# Redesigning a nanobody against a YlbF family regulator

The target was a YlbF family regulator from Lachnospiraceae.

Target sequence: MVEGHMYRVAMDFIRGIKGSEEFREYKAGLERIQEEPDLYDKVNEFRKKNYMLQNAEDSEDYIERLEELDREFEDVRAIPMVDDFLAAELGFCRMMQEINQLVWEEIDFQ

Starting nanobody sequence: QVQLQESGGGLVQPGGSLRLSCAASGFTLSKFIMSWVRQAPGEGREWVSSINNFLGMQYYADSVKGRFTIARDNVKNTLYLLMDSLKSDDTAVYYCARERGENDYDSWGQGTQVTVSS

This is the structural model for those sequences.
């Protein structure tokens, strides 16, 4: 458990992440979709199914299920509001990955 | 120790299908944005598809939307590219790549040749 001074430093770091343009754009995109309840439900359904399938341990028909999932949600993904949201999510994911790599490089674990 | 190894390429007729695999070792696939990138003879590299390092959402180039599917099996630490309705323009060496940043890749596999015969 991180405690004391390092806890404060970690919380300042997290605050910086939440203040980033990437995080704000991701959250703004999510909020716009949430204002459309039917669309929000559909996007959530897609994200949940996608996540669960990619983490399924033992599926002989995994590839077939992924192809079916992609077809089922192709039209939802094409909606400009959803497309913009997923692009913002990628941008935030990209920022977080770059930060993580920077930490590894600057700490110089040998 | 980071290694990526593509397989599953081959010769196929237009309209056919192929499944590419990329076995990863030395790192956990789901911690990185992963991409498929292709290179046709005498041309530059073309981004094909990516899968993010959060909920595994997929992204596709316009030229392959509706025909290709990127997939990640986190248990086997393996990335896939399922290709349907193949065209002669899809002929290329396909690379599995680990993204470092936008349009910046820090690890590549050896590539697997996909040839769509006319």
């Amino acid at each position: 458990m991180v405690e004391g001074h390092m806890y404060r430093v970690a919380m300042d770091f997290i605050r910086g992440i939440k203040g980033s343009e990437e995080f704000r754009e991701y959250k703004a995109g999510l909020e716009r979709i949430q204002e459309e309840p039917d669309l929000y439900d559909k996007v959530n359904e897609f994200r949940k199914k996608n996540y669960m399938l990619q983490n399924a341990e033992d599926s002989e028909d995994y590839i077939e299920r992924l192809e079916e999932l992609d077809r089922e949600f192709e039209d939802v993904r094409a909606i400009p509001m959803v497309d913009d949201f997923l692009a913002a999510e990628l941008g935030f994911c990209r920022m977080m990955q770059e930060i993580n790599q920077l930490v590894w490089e600057e700490i110089d674990f040998q | 120790q980071v290694q990526l190894q593509e397989s599953g390429g081959g010769l196929v007729q237009p309209g056919g299908s192929l499944r590419l695999s990329c076995a990863a070792s030395g790192f956990t696939l789901s911690k990185f944005i992963m991409s498929w990138v292709r290179q046709a003879p005498g041309e530059g590299r073309e981004w094909v598809s990516s899968i993010n390092n959060f909920l595994g959402m997929q992204y596709y180039a316009d030229s392959v939307k509706g025909r290709f599917t990127i997939a990640r099996d986190n248990v086997k630490n393996t990335l896939y590219l399922l290709m349907d309705s193949l065209k002669s323009d899809d002929t290329a060496v396909y690379y599995c790549a680990r993204e470092r940043g936008e349009n910046d890749y820090d690890s590549w596999g050896q590539g697997t040749q996909v040839t769509v015969s006319s």

All structures and effects described here were determined by computation, not by experiment.

## Design 1: p.Glu99Pro

The p.Glu99Pro variant was predicted to bind about as well as the starting nanobody, which remained the working design. In the binder's CDR3 loop, proline gave up glutamate's salt bridge with target Arg94 but kept the backbone hydrogen bond to target Gln97. New contacts elsewhere, with target Gln97 and Gln101, may have offset the loss.

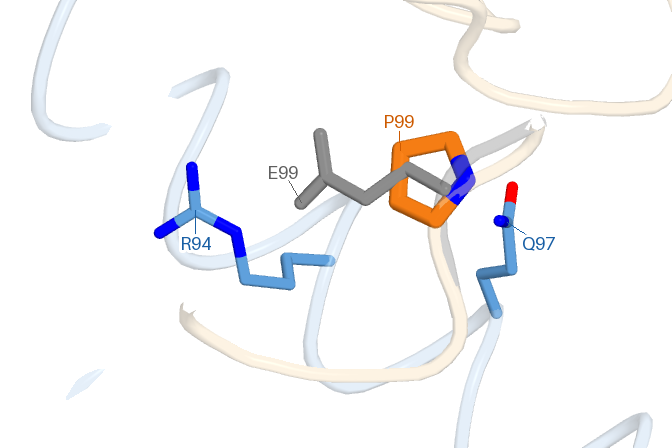
The p.Glu99Pro site beside target Arg94 and Gln97, with the old side chain gray, the new one orange and target residues blue. The close-ups each come from a single predicted structure, whose polar contacts are dashed; the text follows the consensus of the predictions, so the two can differ.

## Design 2: p.Arg100Leu + p.Glu102Thr

Predicted affinity for p.Arg100Leu + p.Glu102Thr stayed about the same, and neither CDR3 substitution was kept. Leucine traded arginine's salt bridge with target Glu105 for packing against target Gln101. Threonine still lay against target Arg94 and added a hydrogen bond to it, suggesting a roughly even exchange.

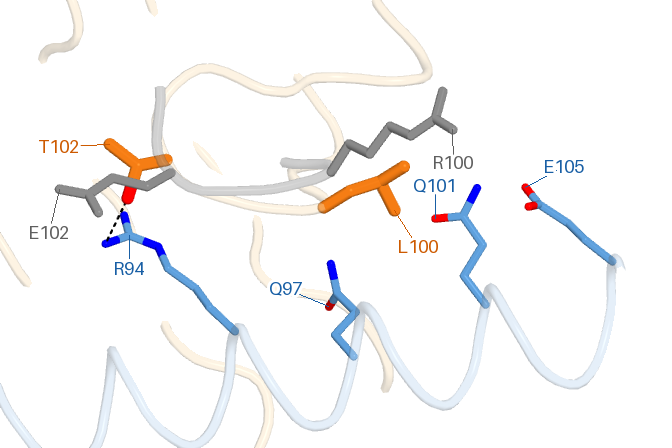
The p.Arg100Leu + p.Glu102Thr pair with target Arg94, Gln101 and Glu105.

## Design 3: p.Asn53Val + p.Met57Glu

The p.Asn53Val + p.Met57Glu substitutions in CDR2 reduced predicted affinity and were dropped. Binder position 53 only grazed the target with either residue, whereas Met57 had nestled against target Phe46, Arg47 and Leu86. Glutamate formed a salt bridge with that arginine but lost the hydrophobic partners and sat near the like charge of target Glu89, which also lost contact with binder Asn52 and Phe54. An acid probably suited this partly greasy site poorly.

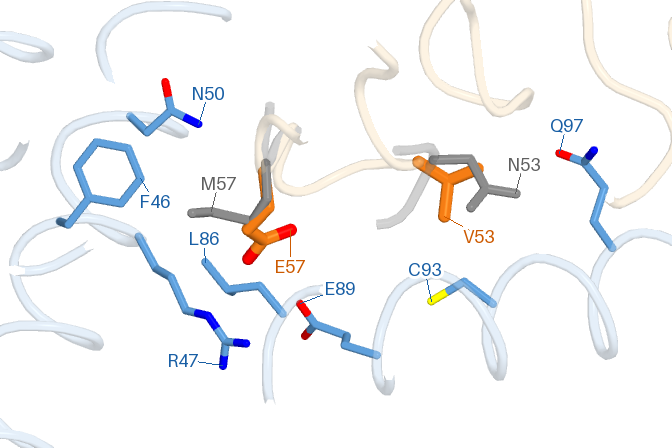
The p.Asn53Val + p.Met57Glu pair with target Phe46, Arg47, Leu86 and Glu89.

## Design 4: p.Phe32Tyr

The prediction marked p.Phe32Tyr as probably neutral, and it was not adopted. In CDR1, phenylalanine had just brushed target Gln97, while tyrosine rested against it more fully. Meanwhile, the binder's framework lost some packing with target Tyr62 and Leu66.

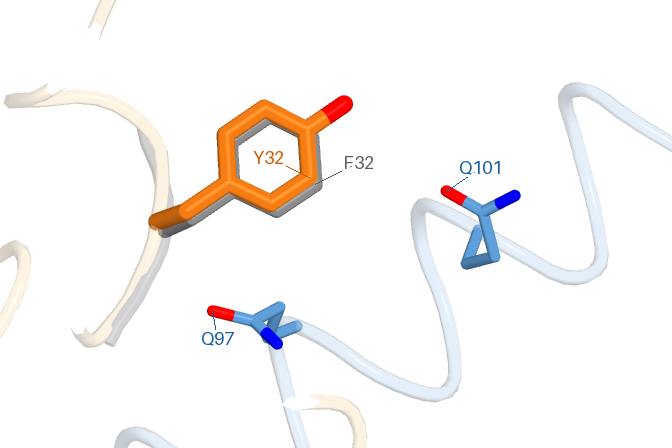
The p.Phe32Tyr site with target Gln97 and Gln101.

## Design 5: p.Asn53Val + p.Tyr59Ala

The computed consequence of p.Asn53Val + p.Tyr59Ala was preserved binding, so the working design stood. Binder Tyr59, in CDR2, had covered target Leu86 and Leu90 and hydrogen-bonded to the former's backbone. Alanine reached only Leu90. Compensation may have come from valine meeting target Cys93, binder Ser50 meeting target Leu90, and binder Lys65 pairing with target Asp83.

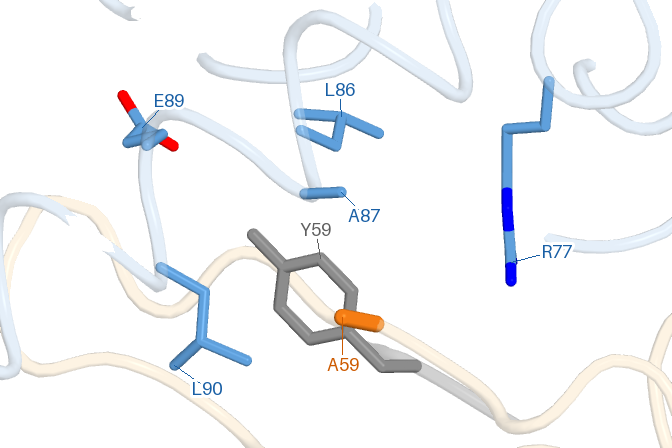
The p.Tyr59Ala site with target Leu86, Glu89 and Leu90.

## Design 6: p.Phe32Ser + p.Glu99Leu

In the modelled complex, p.Phe32Ser + p.Glu99Leu was an affinity-reducing change, and it was discarded. Serine made no stable contact where phenylalanine had skimmed target Gln97, and leucine touched target Arg94 without the former salt bridge. Binder Ile33 also lost its packing against target Leu90 and its backbone hydrogen bond to target Gln97. Shrinking its neighbour may have loosened CDR1, but neither substitution was tested alone.

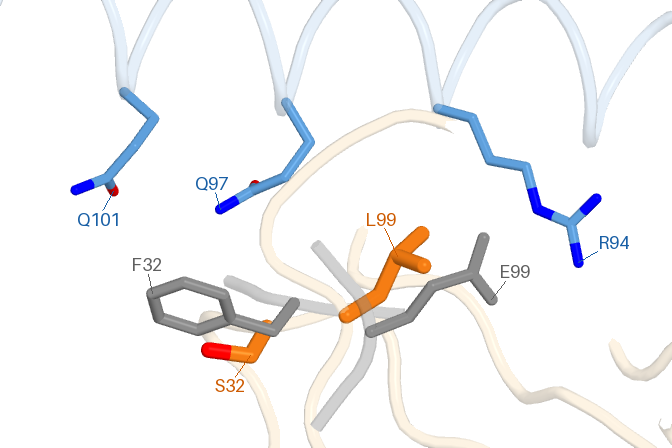
The p.Phe32Ser + p.Glu99Leu pair with target Arg94, Gln97 and Gln101.

## Design 7: p.Met57Asn + p.Glu102Gln

The p.Met57Asn + p.Glu102Gln variant was expected to bind about as well as the working design and was set aside. Of methionine's packing partners, asparagine retained only target Leu86, while glutamine lay against target Arg94 as before. This tolerance suggested that lost hydrophobic packing alone did not explain design 3, and that glutamate's charge may have mattered.

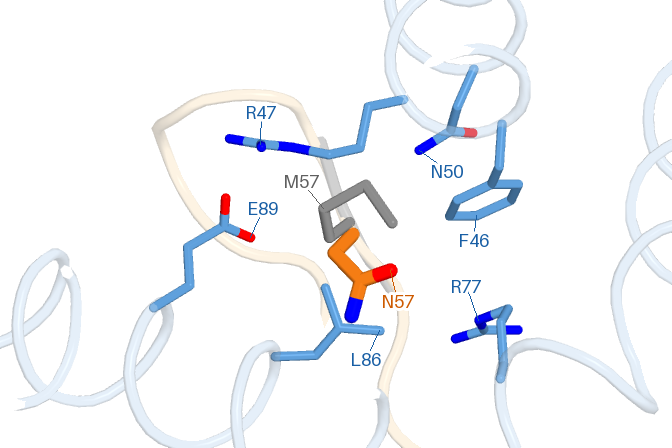
The p.Met57Asn site with target Phe46, Arg47 and Leu86.

## Design 8: p.Glu99Trp

Predicted affinity for p.Glu99Trp was essentially unchanged, and glutamate stayed. The large ring spread across target Arg94, Gln97 and Glu98, and the backbone hydrogen bond survived. However, the salt bridge to target Arg94 disappeared, as did that between binder Arg100 and target Glu105, plausibly cancelling the extra packing.

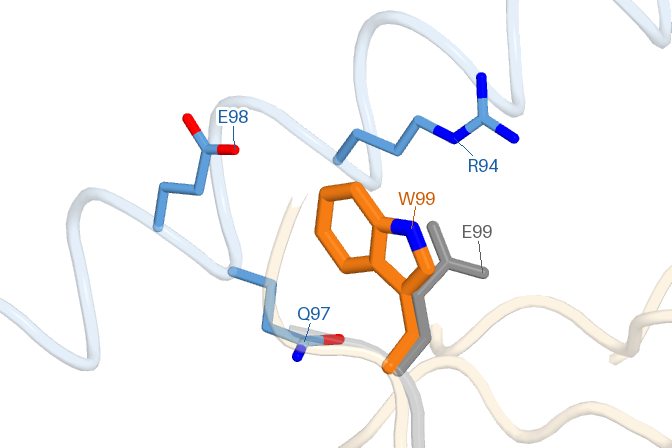
The p.Glu99Trp site with target Arg94, Gln97 and Glu98.

## Design 9: p.Phe54Met + p.Leu55Ile

The p.Phe54Met + p.Leu55Ile substitutions were neutral for predicted affinity and were not retained. Methionine largely withdrew from target Glu89 and Cys93, which phenylalanine had covered. Isoleucine took over that patch, abandoning leucine's contacts with target Arg47, Asn50 and Tyr51. CDR2 seemed able to reshuffle its contacts at little cost.

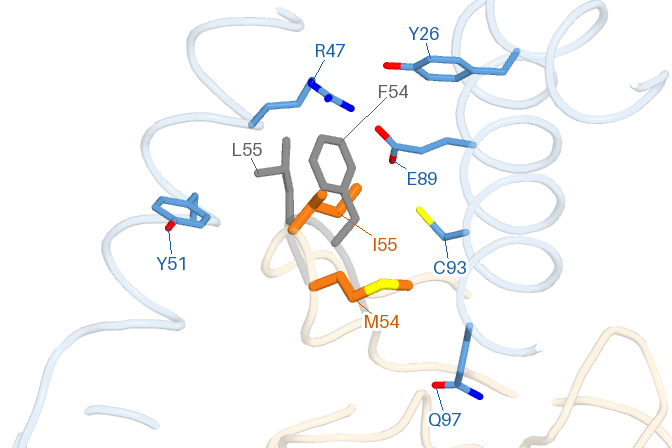
The p.Phe54Met + p.Leu55Ile pair with target Arg47, Tyr51, Glu89 and Cys93.

## Design 10: p.Asn52Met + p.Tyr59Phe

The p.Asn52Met + p.Tyr59Phe variant was computed to be a far worse binder and was rejected. No reliable binding arrangement emerged, so its contacts were unknown. The substitutions removed the amide that had hydrogen-bonded to target Glu89 and the hydroxyl that had reached the backbone of target Leu86. Other designs had lost those bonds harmlessly, so poor fit of the longer methionine was another possibility.

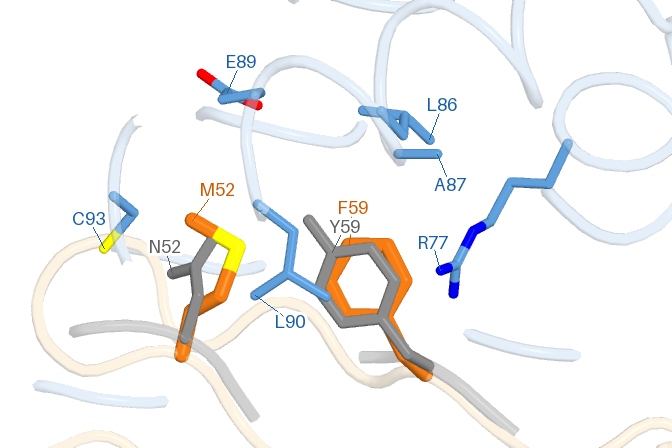
The p.Asn52Met + p.Tyr59Phe pair with target Leu86, Glu89 and Cys93.

## Design 11: p.Leu55Arg

The predicted consequence of p.Leu55Arg was strengthened binding, and this variant became the working design. Arginine kept this CDR2 position's packing against target Tyr51 but not its contacts with target Arg47 and Asn50. Elsewhere, binder Ile33, Lys65 and Arg100 gained contacts with target Gln97, Asp83 and Gln101, respectively, while CDR2 lost some with target Gln54 and Glu89. Arginine's own contacts did not explain the gain, which may have reflected a wider adjustment.

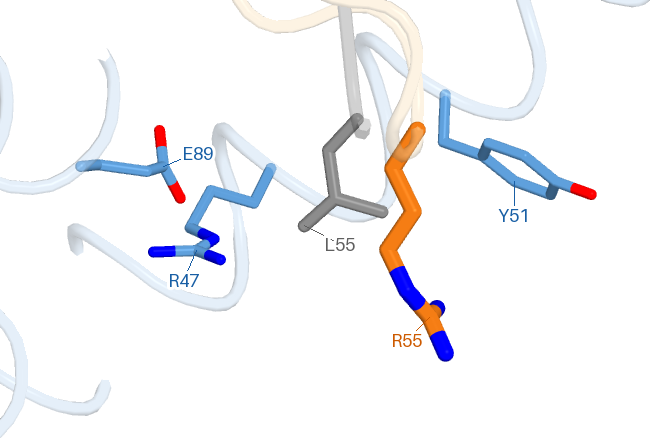
The p.Leu55Arg site with target Arg47, Tyr51 and Glu89.

## Design 12: p.Tyr59Ser

In the new complex, p.Tyr59Ser was modelled as affinity-neutral and was not kept. Tyrosine had by now been hydrogen-bonding to target Glu89 while covering target Leu86 and Leu90. Serine offered only a hydrogen bond to the backbone of target Leu86, but binder Asn52 and Phe54 regained their hold on target Glu89, perhaps making up the difference.

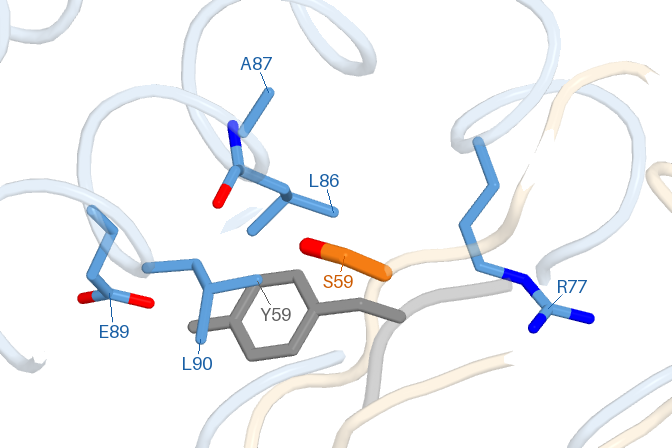
The p.Tyr59Ser site with target Leu86, Glu89 and Leu90.

## Design 13: p.Ile51Pro + p.Tyr59Ala

The p.Ile51Pro + p.Tyr59Ala variant was predicted to bind far less avidly than the working design and was dropped. It could not be placed on the target with confidence. Binder Ile51 had scarcely reached target Gln54, and small residues had been tolerated at binder position 59. Suspicion therefore fell on proline, which lacks a backbone hydrogen-bond donor and may have distorted the strand entering CDR2.

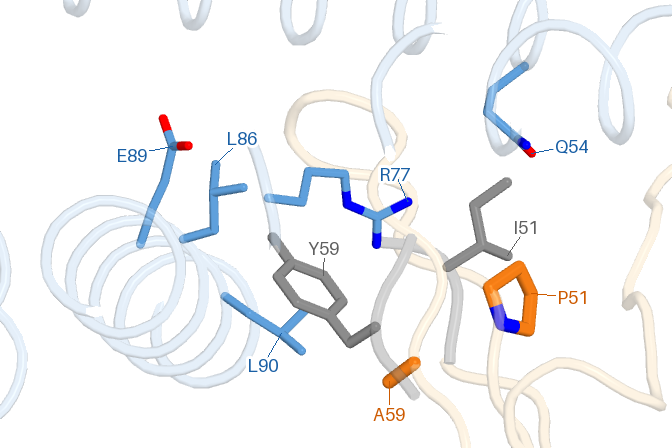
The p.Ile51Pro + p.Tyr59Ala pair with target Gln54, Leu86 and Leu90.

## Design 14: p.Glu102Leu

Predicted affinity for p.Glu102Leu went up, and it joined p.Leu55Arg in the working design. Glutamate had leaned only on target Arg94, whereas leucine also reached target Met95 and Glu98. The backbones of binder Arg100 and target Glu98 formed a hydrogen bond, although binder Ile33 let go of target Gln97. Because threonine and glutamine had brought no gain in earlier pairs, hydrophobic packing seemed a likelier explanation than charge removal alone.

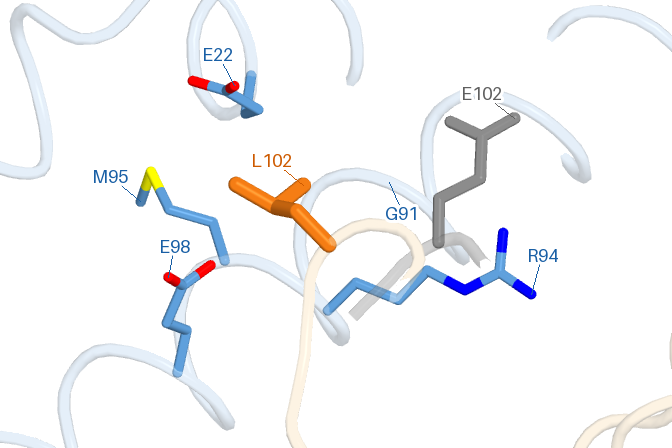
The p.Glu102Leu site with target Arg94, Met95 and Glu98, with the previous binder superimposed on the new pose.

## Design 15: p.Gly56Ser + p.Glu99Pro

The p.Gly56Ser + p.Glu99Pro substitutions enhanced predicted affinity, and both entered the working design. In CDR2, serine kept glycine's backbone hydrogen bond to target Asn50 and added packing against target Arg47. Proline exchanged the salt bridge with target Arg94 for packing, and both its backbone and that of binder Ile33 hydrogen-bonded to target Gln97. Either substitution could have stiffened its loop. Proline alone had been neutral in the starting nanobody, but the background had since changed, so neither could take sole credit.

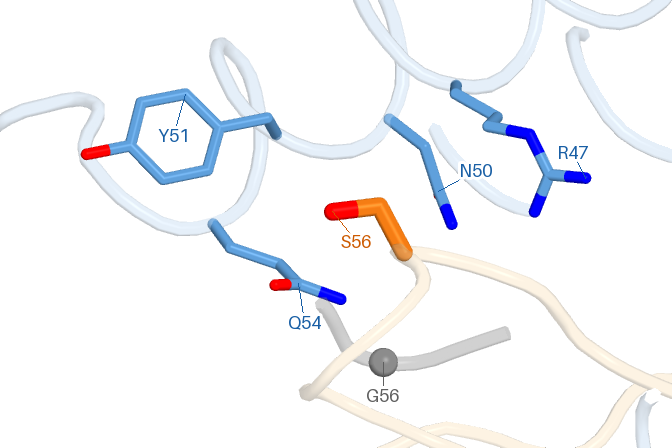
The p.Gly56Ser site with target Arg47 and Asn50.

## Design 16: p.Tyr59Asp + p.Arg100Thr

The prediction marked p.Tyr59Asp + p.Arg100Thr as a far worse binder, and it was discarded. With no trustworthy complex, only the old contacts offered clues. Aspartate put a negative charge where tyrosine had met target Leu86, Leu90 and the acidic Glu89. Threonine replaced an arginine that had lain along target Glu98 and Gln101 and paired with target Glu105. Either change could have contributed.

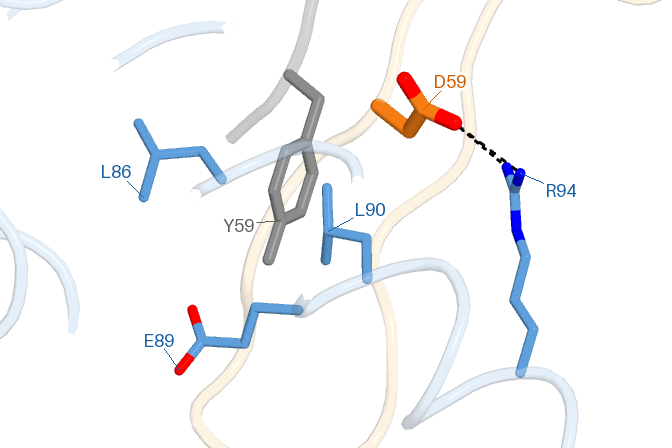
The p.Tyr59Asp site with target Leu86, Glu89 and Leu90.

## Design 17: p.Ser50His

The computed consequence of p.Ser50His was greatly weakened binding, so serine stayed. This small CDR2 residue had sat directly against target Leu90. Histidine's ring was probably too bulky for the space, though there was no dependable pose in which to check.

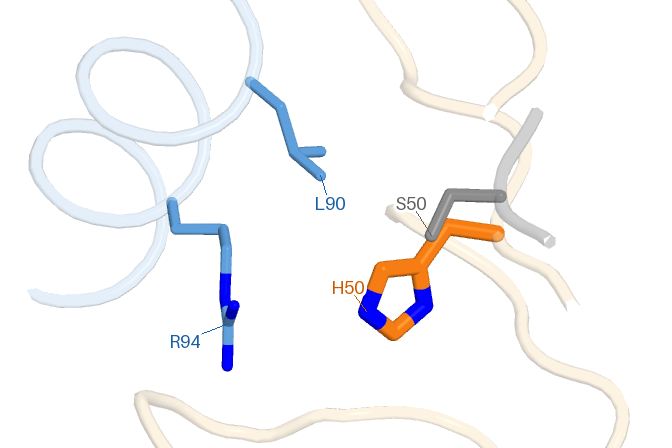
The p.Ser50His site with target Leu90 and Arg94.

## The final design: p.Leu55Arg + p.Gly56Ser + p.Glu99Pro + p.Glu102Leu

Design 15 was the best overall. It was predicted to bind far better than the starting nanobody, and its interface was modelled with confidence.

Final sequence: QVQLQESGGGLVQPGGSLRLSCAASGFTLSKFIMSWVRQAPGEGREWVSSINNFRSMQYYADSVKGRFTIARDNVKNTLYLLMDSLKSDDTAVYYCARPRGLNDYDSWGQGTQVTVSS

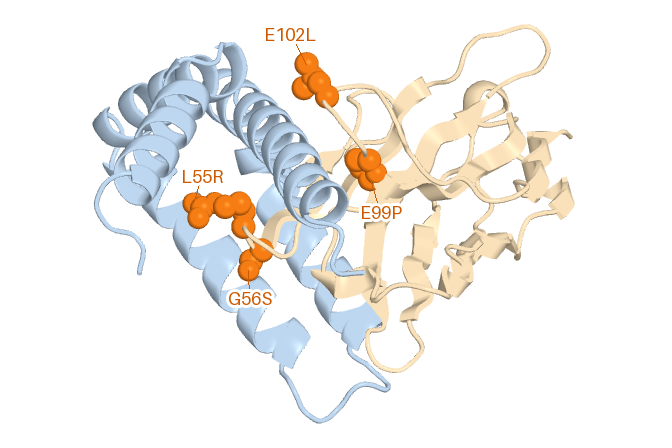
The whole final complex, with the target pale blue, the binder pale orange and the substituted side chains as orange spheres.

## What this target wanted from a binder

The predictions favored a binder that covered the target's helical stretch from Leu86 to Glu105, with CDR2 also reaching target Arg47 and Asn50 and the framework resting on target Ile63 and Glu67.

In the binder's CDR2, they favored Arg55 and Ser56, beside Met57 and Tyr59 covering hydrophobic surface. In the final complex, that arginine formed a salt bridge with target Glu89, despite lying near target Arg47. Binder positions 57 and 59 tolerated smaller uncharged residues, while position 50 appeared to need a small one.

Around target Arg94 and Gln97, they favored nonpolar side chains combined with backbone hydrogen bonds, supplied by binder Ile33, Pro99 and Leu102, the last finally resting against target Gly91. A salt bridge to target Arg94 was dispensable.

The predictions argued against histidine at binder position 50. On the less certain evidence of paired substitutions, they also disfavored acids at 57 or 59, proline at 51, methionine at 52 with phenylalanine at 59, and serine at 32 with leucine at 99.